Engineer: The target is a bacterial addiction module antitoxin: MRELIWTHRALKRLDDIADFIARDNPVRAQTFVTELRNKLEVLRTQPLGRSGRVFGTKELVLHPNYLAVYRIKGDQVQVLTILHTAQNK

The starting nanobody, numbered sequentially along its chain, is: QVQLVESGGGLVQPGGSLRLSCAASGFTLIDAIMYWVRQAPGKGPEWLSHMIGSDGSTKYTDSVKGRFTISRDNAKNTLYLQMNSLKPDDTAVYYCVADLLTPDDDEYWGQGTQVTVSS

In silico complex, binder last:
Amino acid sequence: MRELIWTHRALKRLDDIADFIARDNPVRAQTFVTELRNKLEVLRTQPLGRSGRVFGTKELVLHPNYLAVYRIKGDQVQVLTILHTAQNK
Amino acid sequence: QVQLVESGGGLVQPGGSLRLSCAASGFTLIDAIMYWVRQAPGKGPEWLSHMIGSDGSTKYTDSVKGRFTISRDNAKNTLYLQMNSLKPDDTAVYYCVADLLTPDDDEYWGQGTQVTVSS
């Protein structure tokens, strides 16, 4: 089972998402971010998603509006960032 | 430009202690995974410990667990390795290595610092 590593950038992206939702629904903001984090836990054992736009990266859709860009490096799964799916064409 | 400069190596008797420093420039430690790696003469590199920049969590290989402690001072942008209960088998060149966690997947290495444990 690989170590799941959150980059500082990816964590900042999650905070931004939570802040946006919390303006109207603080409880939903917290549950939504938790759901996104939980969906990435499977990557410890399974390299799900598709090849990313940069060689050596992969993309996993977490929600219709969000995807994670990640890399497997040795015993690590590195979550490099979270992108909005409409911006990532 | 990224630069890593190790210091603090030297000659020490078995059972002694040393603290290694790694001064980083060109990036901040919170954005990286930092590693300590050593290489003894005639042997391949041994990856001893890492610290994840975003949350400060650490891991160690079994051979140094309990004797070595990785730490940092973010204000000085400096990584440390406290080495206690040193043994002759710890004799090696010690390197600081940074993975900046960019899509480029580049690793940066310092010049290394020699640690010799001998009577």

Analyst: Every structure and binding outcome here is computed, and nothing is measured.

Engineer: In which direction does Y35R/L101R/D105F push binding?

Analyst: Sharply downward in the prediction, with no reliable pose. In the starting design, our reference, Tyr35 hydrogen-bonds to target Gln76, Leu101 lies against target Thr7 and Gln78, and Asp105 pairs with target Arg71 and Lys73. Adding positive charge near that basic patch probably causes repulsion.

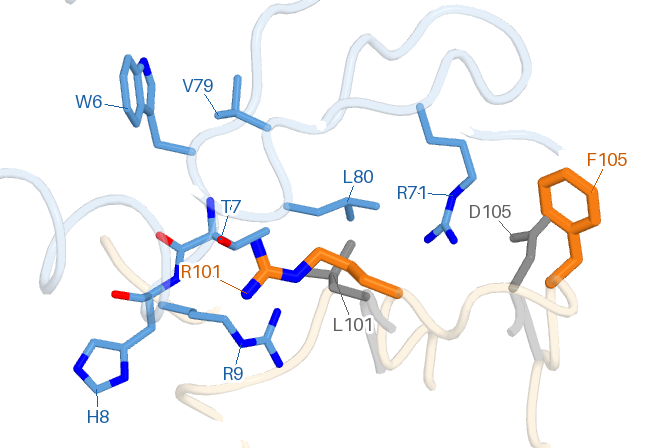
D105F and L101R on the reference pose near target Arg9 and Arg71, with old side chains gray, new ones orange and target residues blue. These views use one predicted model apiece and draw its polar contacts as dashes; the text follows the consensus of the predictions, so the two can differ.

Engineer: Does D31H/T102D/D104Y make the binder stick better?

Analyst: No, predicted binding is much worse. The reference's Asp31 hydrogen-bonds to target His8, Thr102 makes a backbone hydrogen bond to target Arg71, and Asp104 only grazes that arginine. The variant's placement is too uncertain to show which edit hurts.

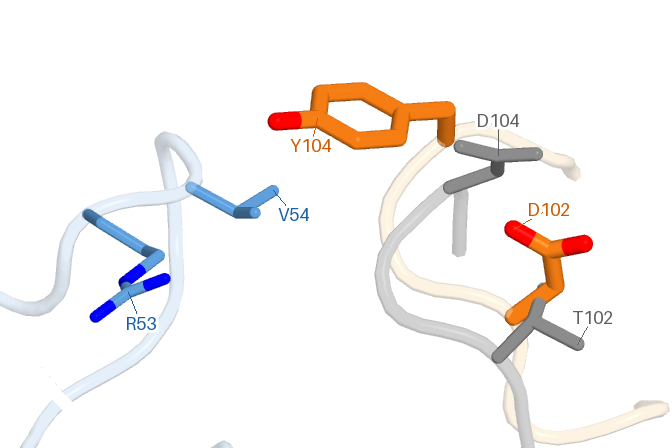
T102D and D104Y on the reference pose, beside target Arg53 and Val54.

Engineer: What verdict would you give S54F/L101N?

Analyst: Strongly unfavourable for predicted binding, without a dependable pose. The binder's Ser54 touches target His8 and hydrogen-bonds to the backbone of target Trp6. Phenylalanine may be too bulky there, while polar asparagine may poorly replace leucine against target Thr7 and Gln78.

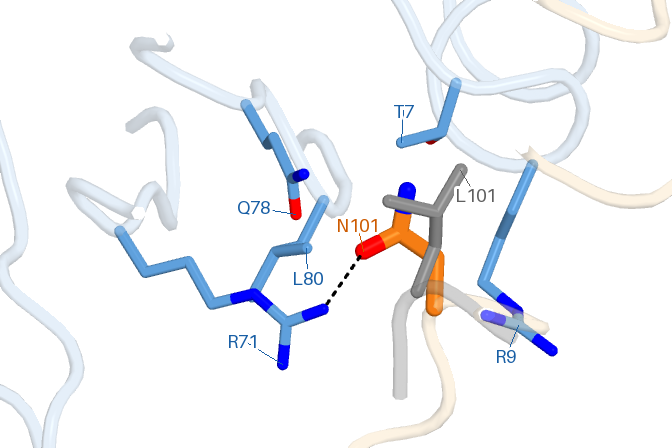
L101N near target Thr7 and Gln78.

Engineer: Which way does I52E/D105S move binding?

Analyst: Far downward, by the prediction, and the pose is unresolved. The binder's Ile52 rests on Ile5 in a target strand, a hydrophobic contact that glutamate likely suits badly. Serine also removes the charge at binder position 105.

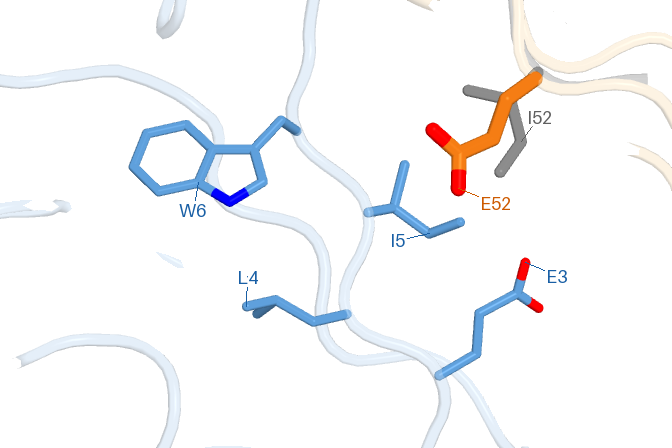
I52E near target Glu3 and Ile5.

Engineer: Does D99G/T102S improve the grip?

Analyst: No, it is predicted to weaken greatly, leaving no clear pose. The binder's Asp99, in CDR3, forms salt bridges with target Arg71 and Lys73 and hydrogen-bonds to target Gln78. Glycine can do none of that through a side chain and may loosen the loop, though serine could share the blame.

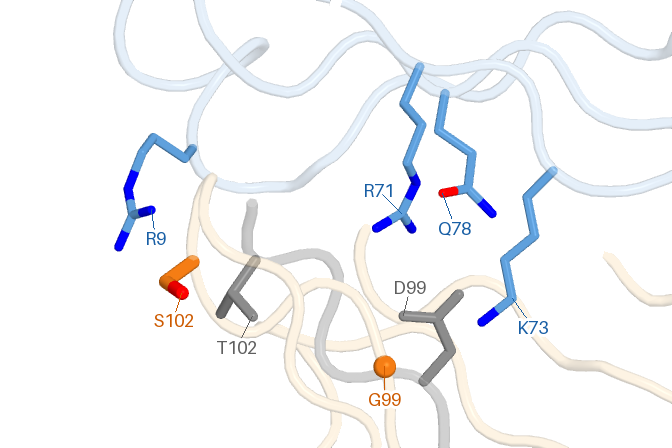
D99G and T102S near target Arg71, Lys73 and Gln78.

Engineer: How would you judge D99R/L101G/D105F?

Analyst: Very unfavourable, with computed binding down and no settled pose. Both binder aspartates facing target Arg71 and Lys73 go, one replaced by a charge that should repel them. Glycine also strips away the binder's Leu101 packing.

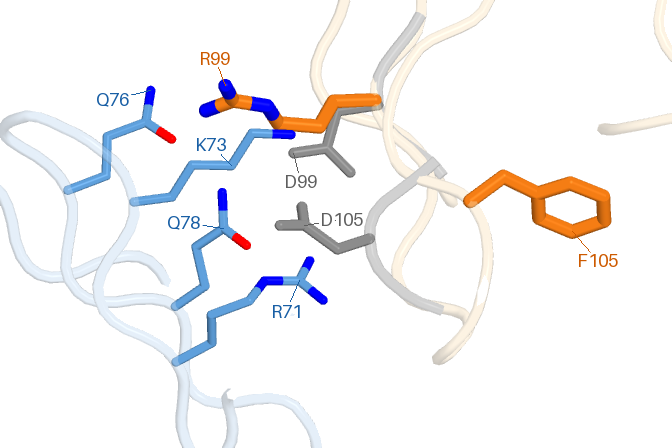
D99R and D105F on the reference pose, near target Arg71 and Lys73.

Engineer: Where does I30R/Y35T/I52L take binding?

Analyst: Steeply down in the prediction, and the new contacts are unknown. The reference's Ile30 touches target His8, and its Ile52 touches target Ile5. Both change shape, and threonine is probably too short to replace the Tyr35 bond to target Gln76.

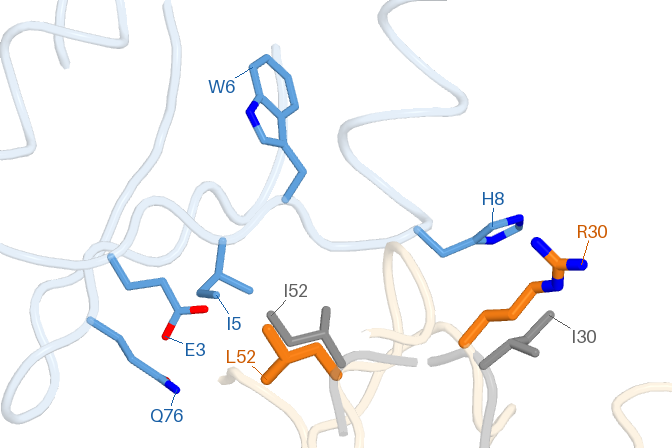
I52L and I30R near target Ile5 and His8.

Engineer: Does S54I/L101I/P103Y make it bind more tightly?

Analyst: Yes, predicted binding improves, and this becomes the reference. The binder's Pro103 reaches only target Val54, whereas Tyr103 spreads across target Val54, Thr57, Val69 and Leu80. Binder Ile54 gives up serine's hydrogen bond but lies against target His8 and Leu11. Binder Ile101 keeps leucine's packing and adds a backbone hydrogen bond to target Arg9. Covering more nonpolar surface plausibly helps, though the edits share the credit.

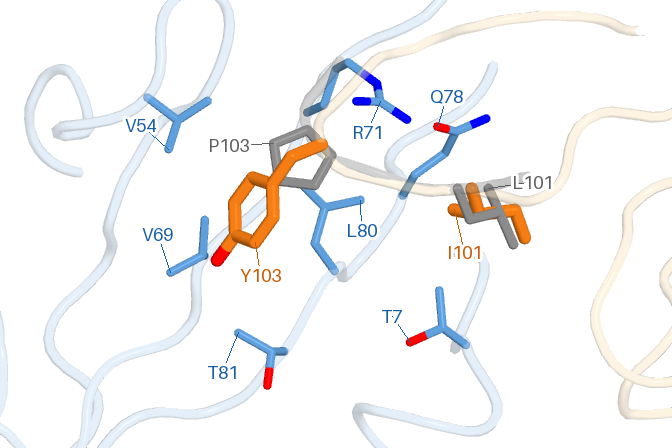
L101I and P103Y near target Thr7, Val54, Val69 and Leu80.

Engineer: What is your verdict on Y35S/D99E/E107Y?

Analyst: Unfavourable; predicted binding falls a long way, with no trustworthy pose. The reference's Asp99 and Glu107 both pair with target Lys73. Tyrosine removes one charge, and glutamate may misplace the other. Binder Ser35 is also unlikely to reach target Gln76.

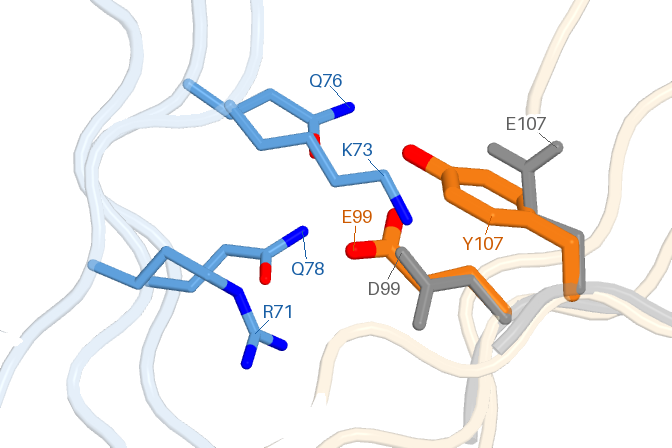
D99E and E107Y on the reference pose, near target Lys73 and Gln78.

Engineer: In which direction does D31N/L100T/D105E shift binding?

Analyst: Heavily downward as modelled, and the placement is uncertain. The reference's Asp31 bonds to target His8, Leu100 just brushes target Arg9, and Asp105 pairs with target Arg71 and Lys73. Those contacts hardly explain such a loss from fairly mild edits.

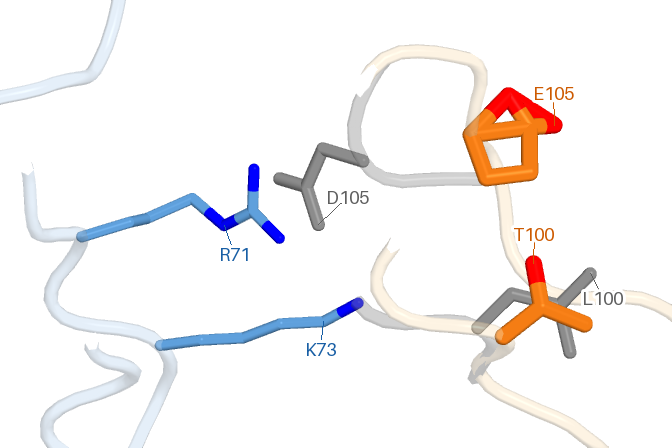
D105E and L100T on the reference pose, near target Arg71 and Lys73.

Engineer: Does I54L/Y103D help it stick?

Analyst: No, expected binding is far poorer, and no convincing pose emerges. Aspartate replaces the binder's Tyr103 ring with a small charged group, probably a poor match for target Val54, Val69 and Leu80. That obscures whether leucine fits against target His8 and Leu11.

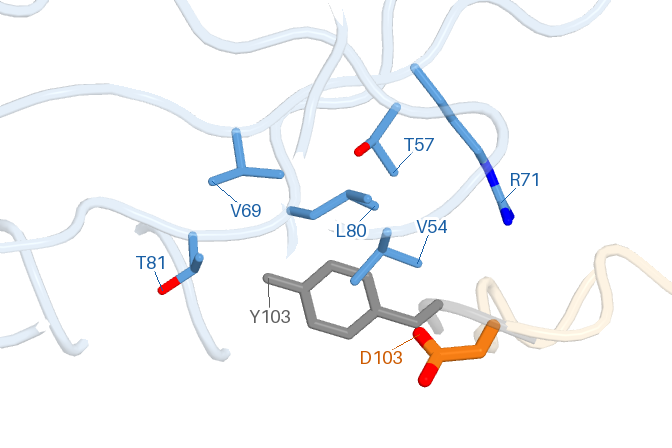
Y103D near target Val54, Val69 and Leu80.

Engineer: How do you rate D99T/T102V/Y103H?

Analyst: Very unfavourably; predicted binding drops and the pose is in doubt. Threonine cannot keep the binder's Asp99 salt bridge to target Lys73, and histidine is smaller and more polar than tyrosine. Binder Val102 could in principle keep the backbone bond to target Arg71, but might reshape the loop.

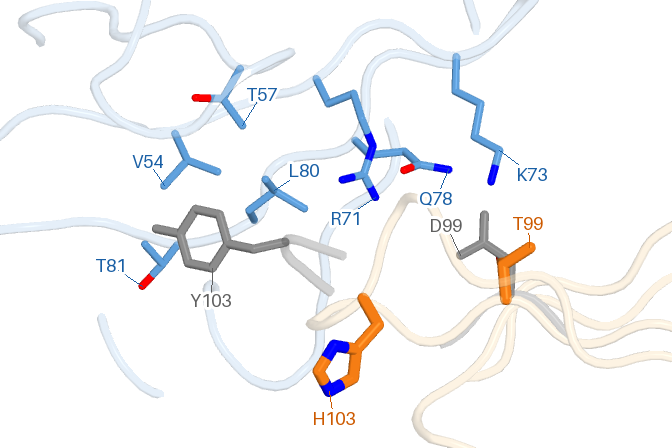
Y103H and D99T on the reference pose, near target Val54, Lys73 and Leu80.

Engineer: Which way does H50K/T102V/Y103M send binding?

Analyst: Far down in the prediction, with no firm pose. The binder's His50 hydrogen-bonds to target Glu3. Lysine offers a complementary charge but different geometry, and flexible methionine may cover the nonpolar patch less well than a ring. Valine's part remains unclear.

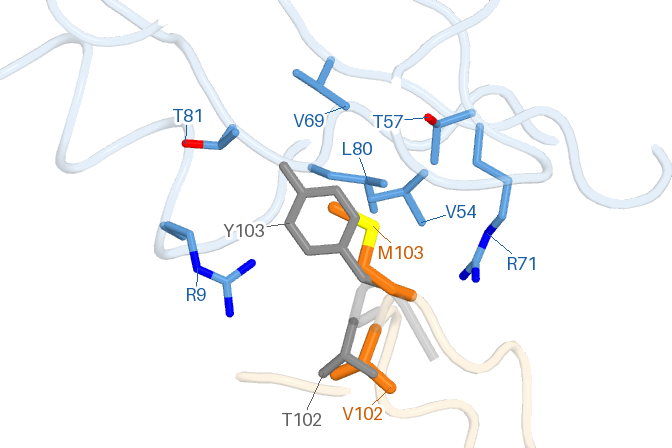
Y103M and T102V near target Val54, Arg71 and Leu80.

Engineer: Is the binder stickier with I54Q/Y103V?

Analyst: No, computed binding is much weaker, without a credible pose. Glutamine brings a polar group to the binder's contact with target Leu11, and valine is probably too short to span the surface that binder Tyr103 covers.

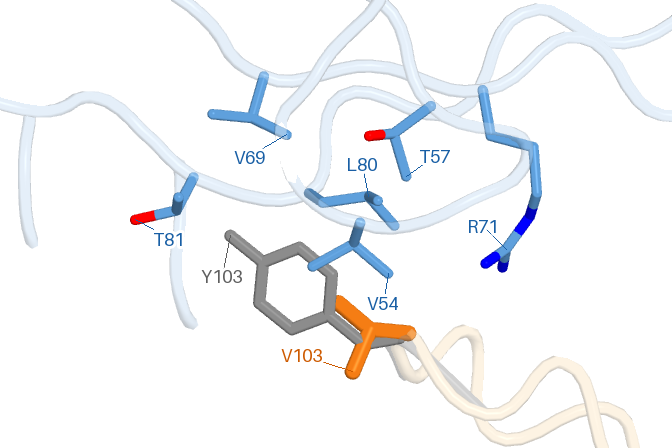
Y103V near target Val54, Thr57, Val69 and Leu80.

Engineer: What verdict does I101L/D105P/E107D get?

Analyst: Favourable; predicted binding goes up, making this the reference. Binder Pro105 loses aspartate's salt bridges but still touches target Arg71 and gains a backbone hydrogen bond to target Lys73, while binder Asp107 keeps the salt bridge to that lysine. The restored binder Leu101 still packs against target Thr7 and Gln78, without the Arg9 bond. Elsewhere, binder Tyr103 gains a backbone bond to target Arg71, and binder Lys59 a salt bridge to target Glu3. Proline may steady CDR3, and position 105 evidently can do without a charge.

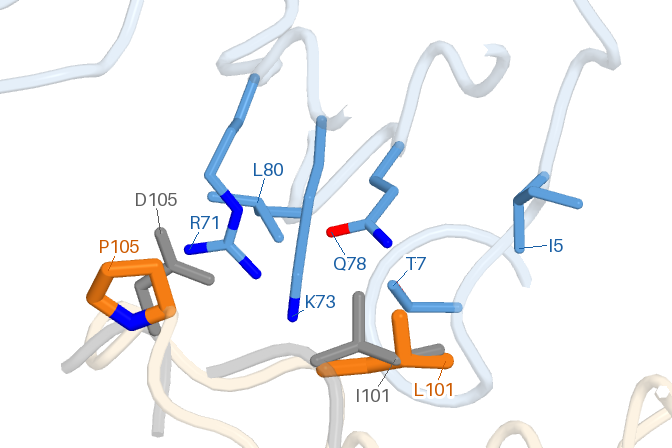
I101L and D105P near target Thr7, Arg71 and Lys73.

Engineer: Where does D31Y/K59H/Y103K push binding?

Analyst: Strongly downward, as predicted. Binder Lys103 retains only target Val54 from tyrosine's contacts, and binder Pro105 comes away from target Arg71. Binder His59 reduces the target Glu3 salt bridge to a hydrogen bond, and binder Tyr31 touches target His8 without aspartate's hydrogen bond. Several parts of the interface thin out together.

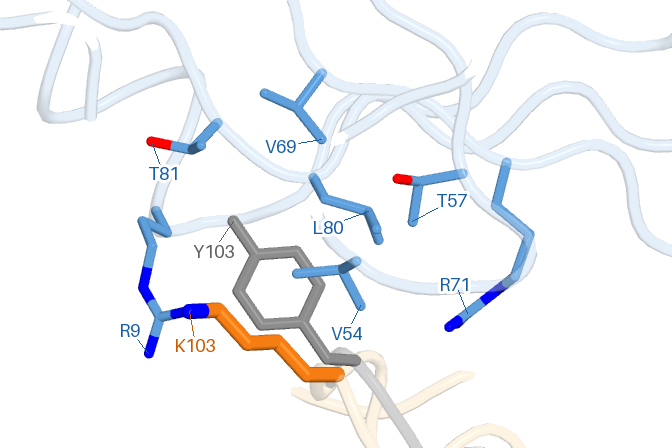
Y103K near target Val54, Arg71 and Leu80.

Engineer: Does I33Y/Y103F strengthen binding?

Analyst: No, predicted binding is far worse. Binder Phe103 keeps tyrosine's contacts and binder Tyr33 still meets target Ile5, yet the binder's His50 and Lys59 lose their polar links to target Glu3. The larger residue at 33 may disturb those neighbours, but the missing hydroxyl at 103 could also matter.

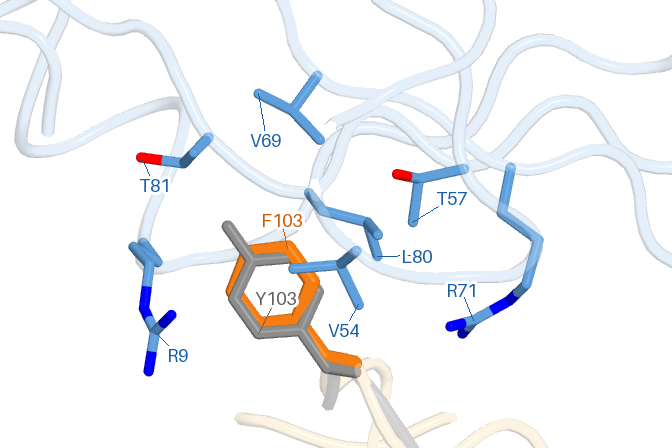
Y103F near target Val54, Thr57, Val69 and Leu80.

Engineer: What would you say of I30D/K59R?

Analyst: Favourable; predicted binding rises, and this becomes the reference. By now binder Ile30 has no stable target contact, whereas Asp30 makes a backbone hydrogen bond to target His8. Binder Arg59 keeps lysine's packing and salt bridge with target Glu3, and binder Ile54 now also touches target Thr7. CDR1 and CDR2 may seat more closely, though neither edit is tested alone.

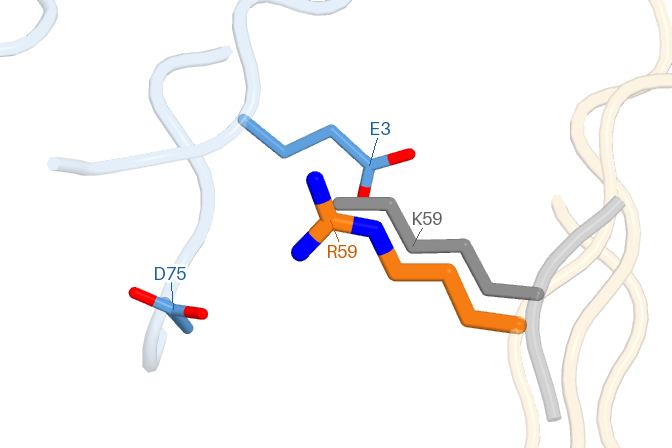
K59R near target Glu3 and Asp75.

Engineer: Which design is best overall?

Analyst: That last variant, carrying I30D/S54I/K59R/P103Y/D105P/E107D, has a confidently modelled interface and is predicted to bind far better than the start: QVQLVESGGGLVQPGGSLRLSCAASGFTLDDAIMYWVRQAPGKGPEWLSHMIGIDGSTRYTDSVKGRFTISRDNAKNTLYLQMNSLKPDDTAVYYCVADLLTYDPDDYWGQGTQVTVSS

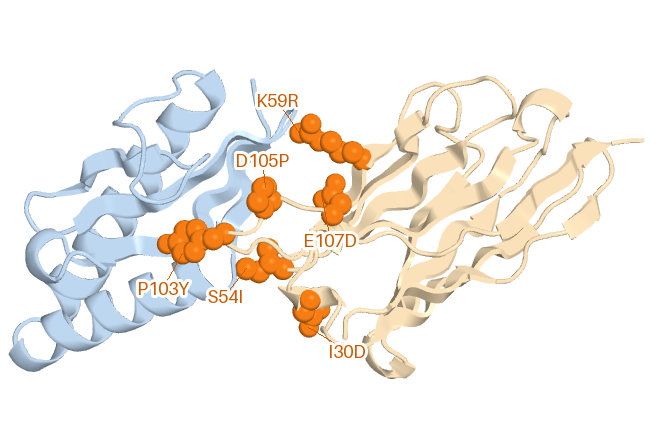
The final complex, with the target pale blue, the binder pale orange and side chains that differ from the start as orange spheres.

Engineer: What does this target want from a binder?

Analyst: The predictions favor nonpolar packing flanked by complementary charges. Binder Tyr103 covers target Val54, Thr57, Val69 and Leu80. Aliphatic side chains at binder positions 33, 52, 54 and 101 cover target Ile5, Thr7, His8 and Leu11, with leucine or isoleucine serving at 101.

Around that packing, they favor aspartates at binder 99 and 107 for target Lys73, binder His50 and a basic residue at 59 for target Glu3, and binder Tyr35 for target Gln76. Backbone hydrogen bonds from binder Asp30, Leu101, Thr102, Tyr103 and Pro105 complete the fit along target His8, Arg9, Arg71 and Lys73.

They disfavor positive charge facing target Arg71 and Lys73, charged or small replacements for binder Tyr103, shortening binder Tyr35, and disturbing binder Asp99 or the links to target Glu3. Since every variant combines edits, these preferences for individual positions remain inferences.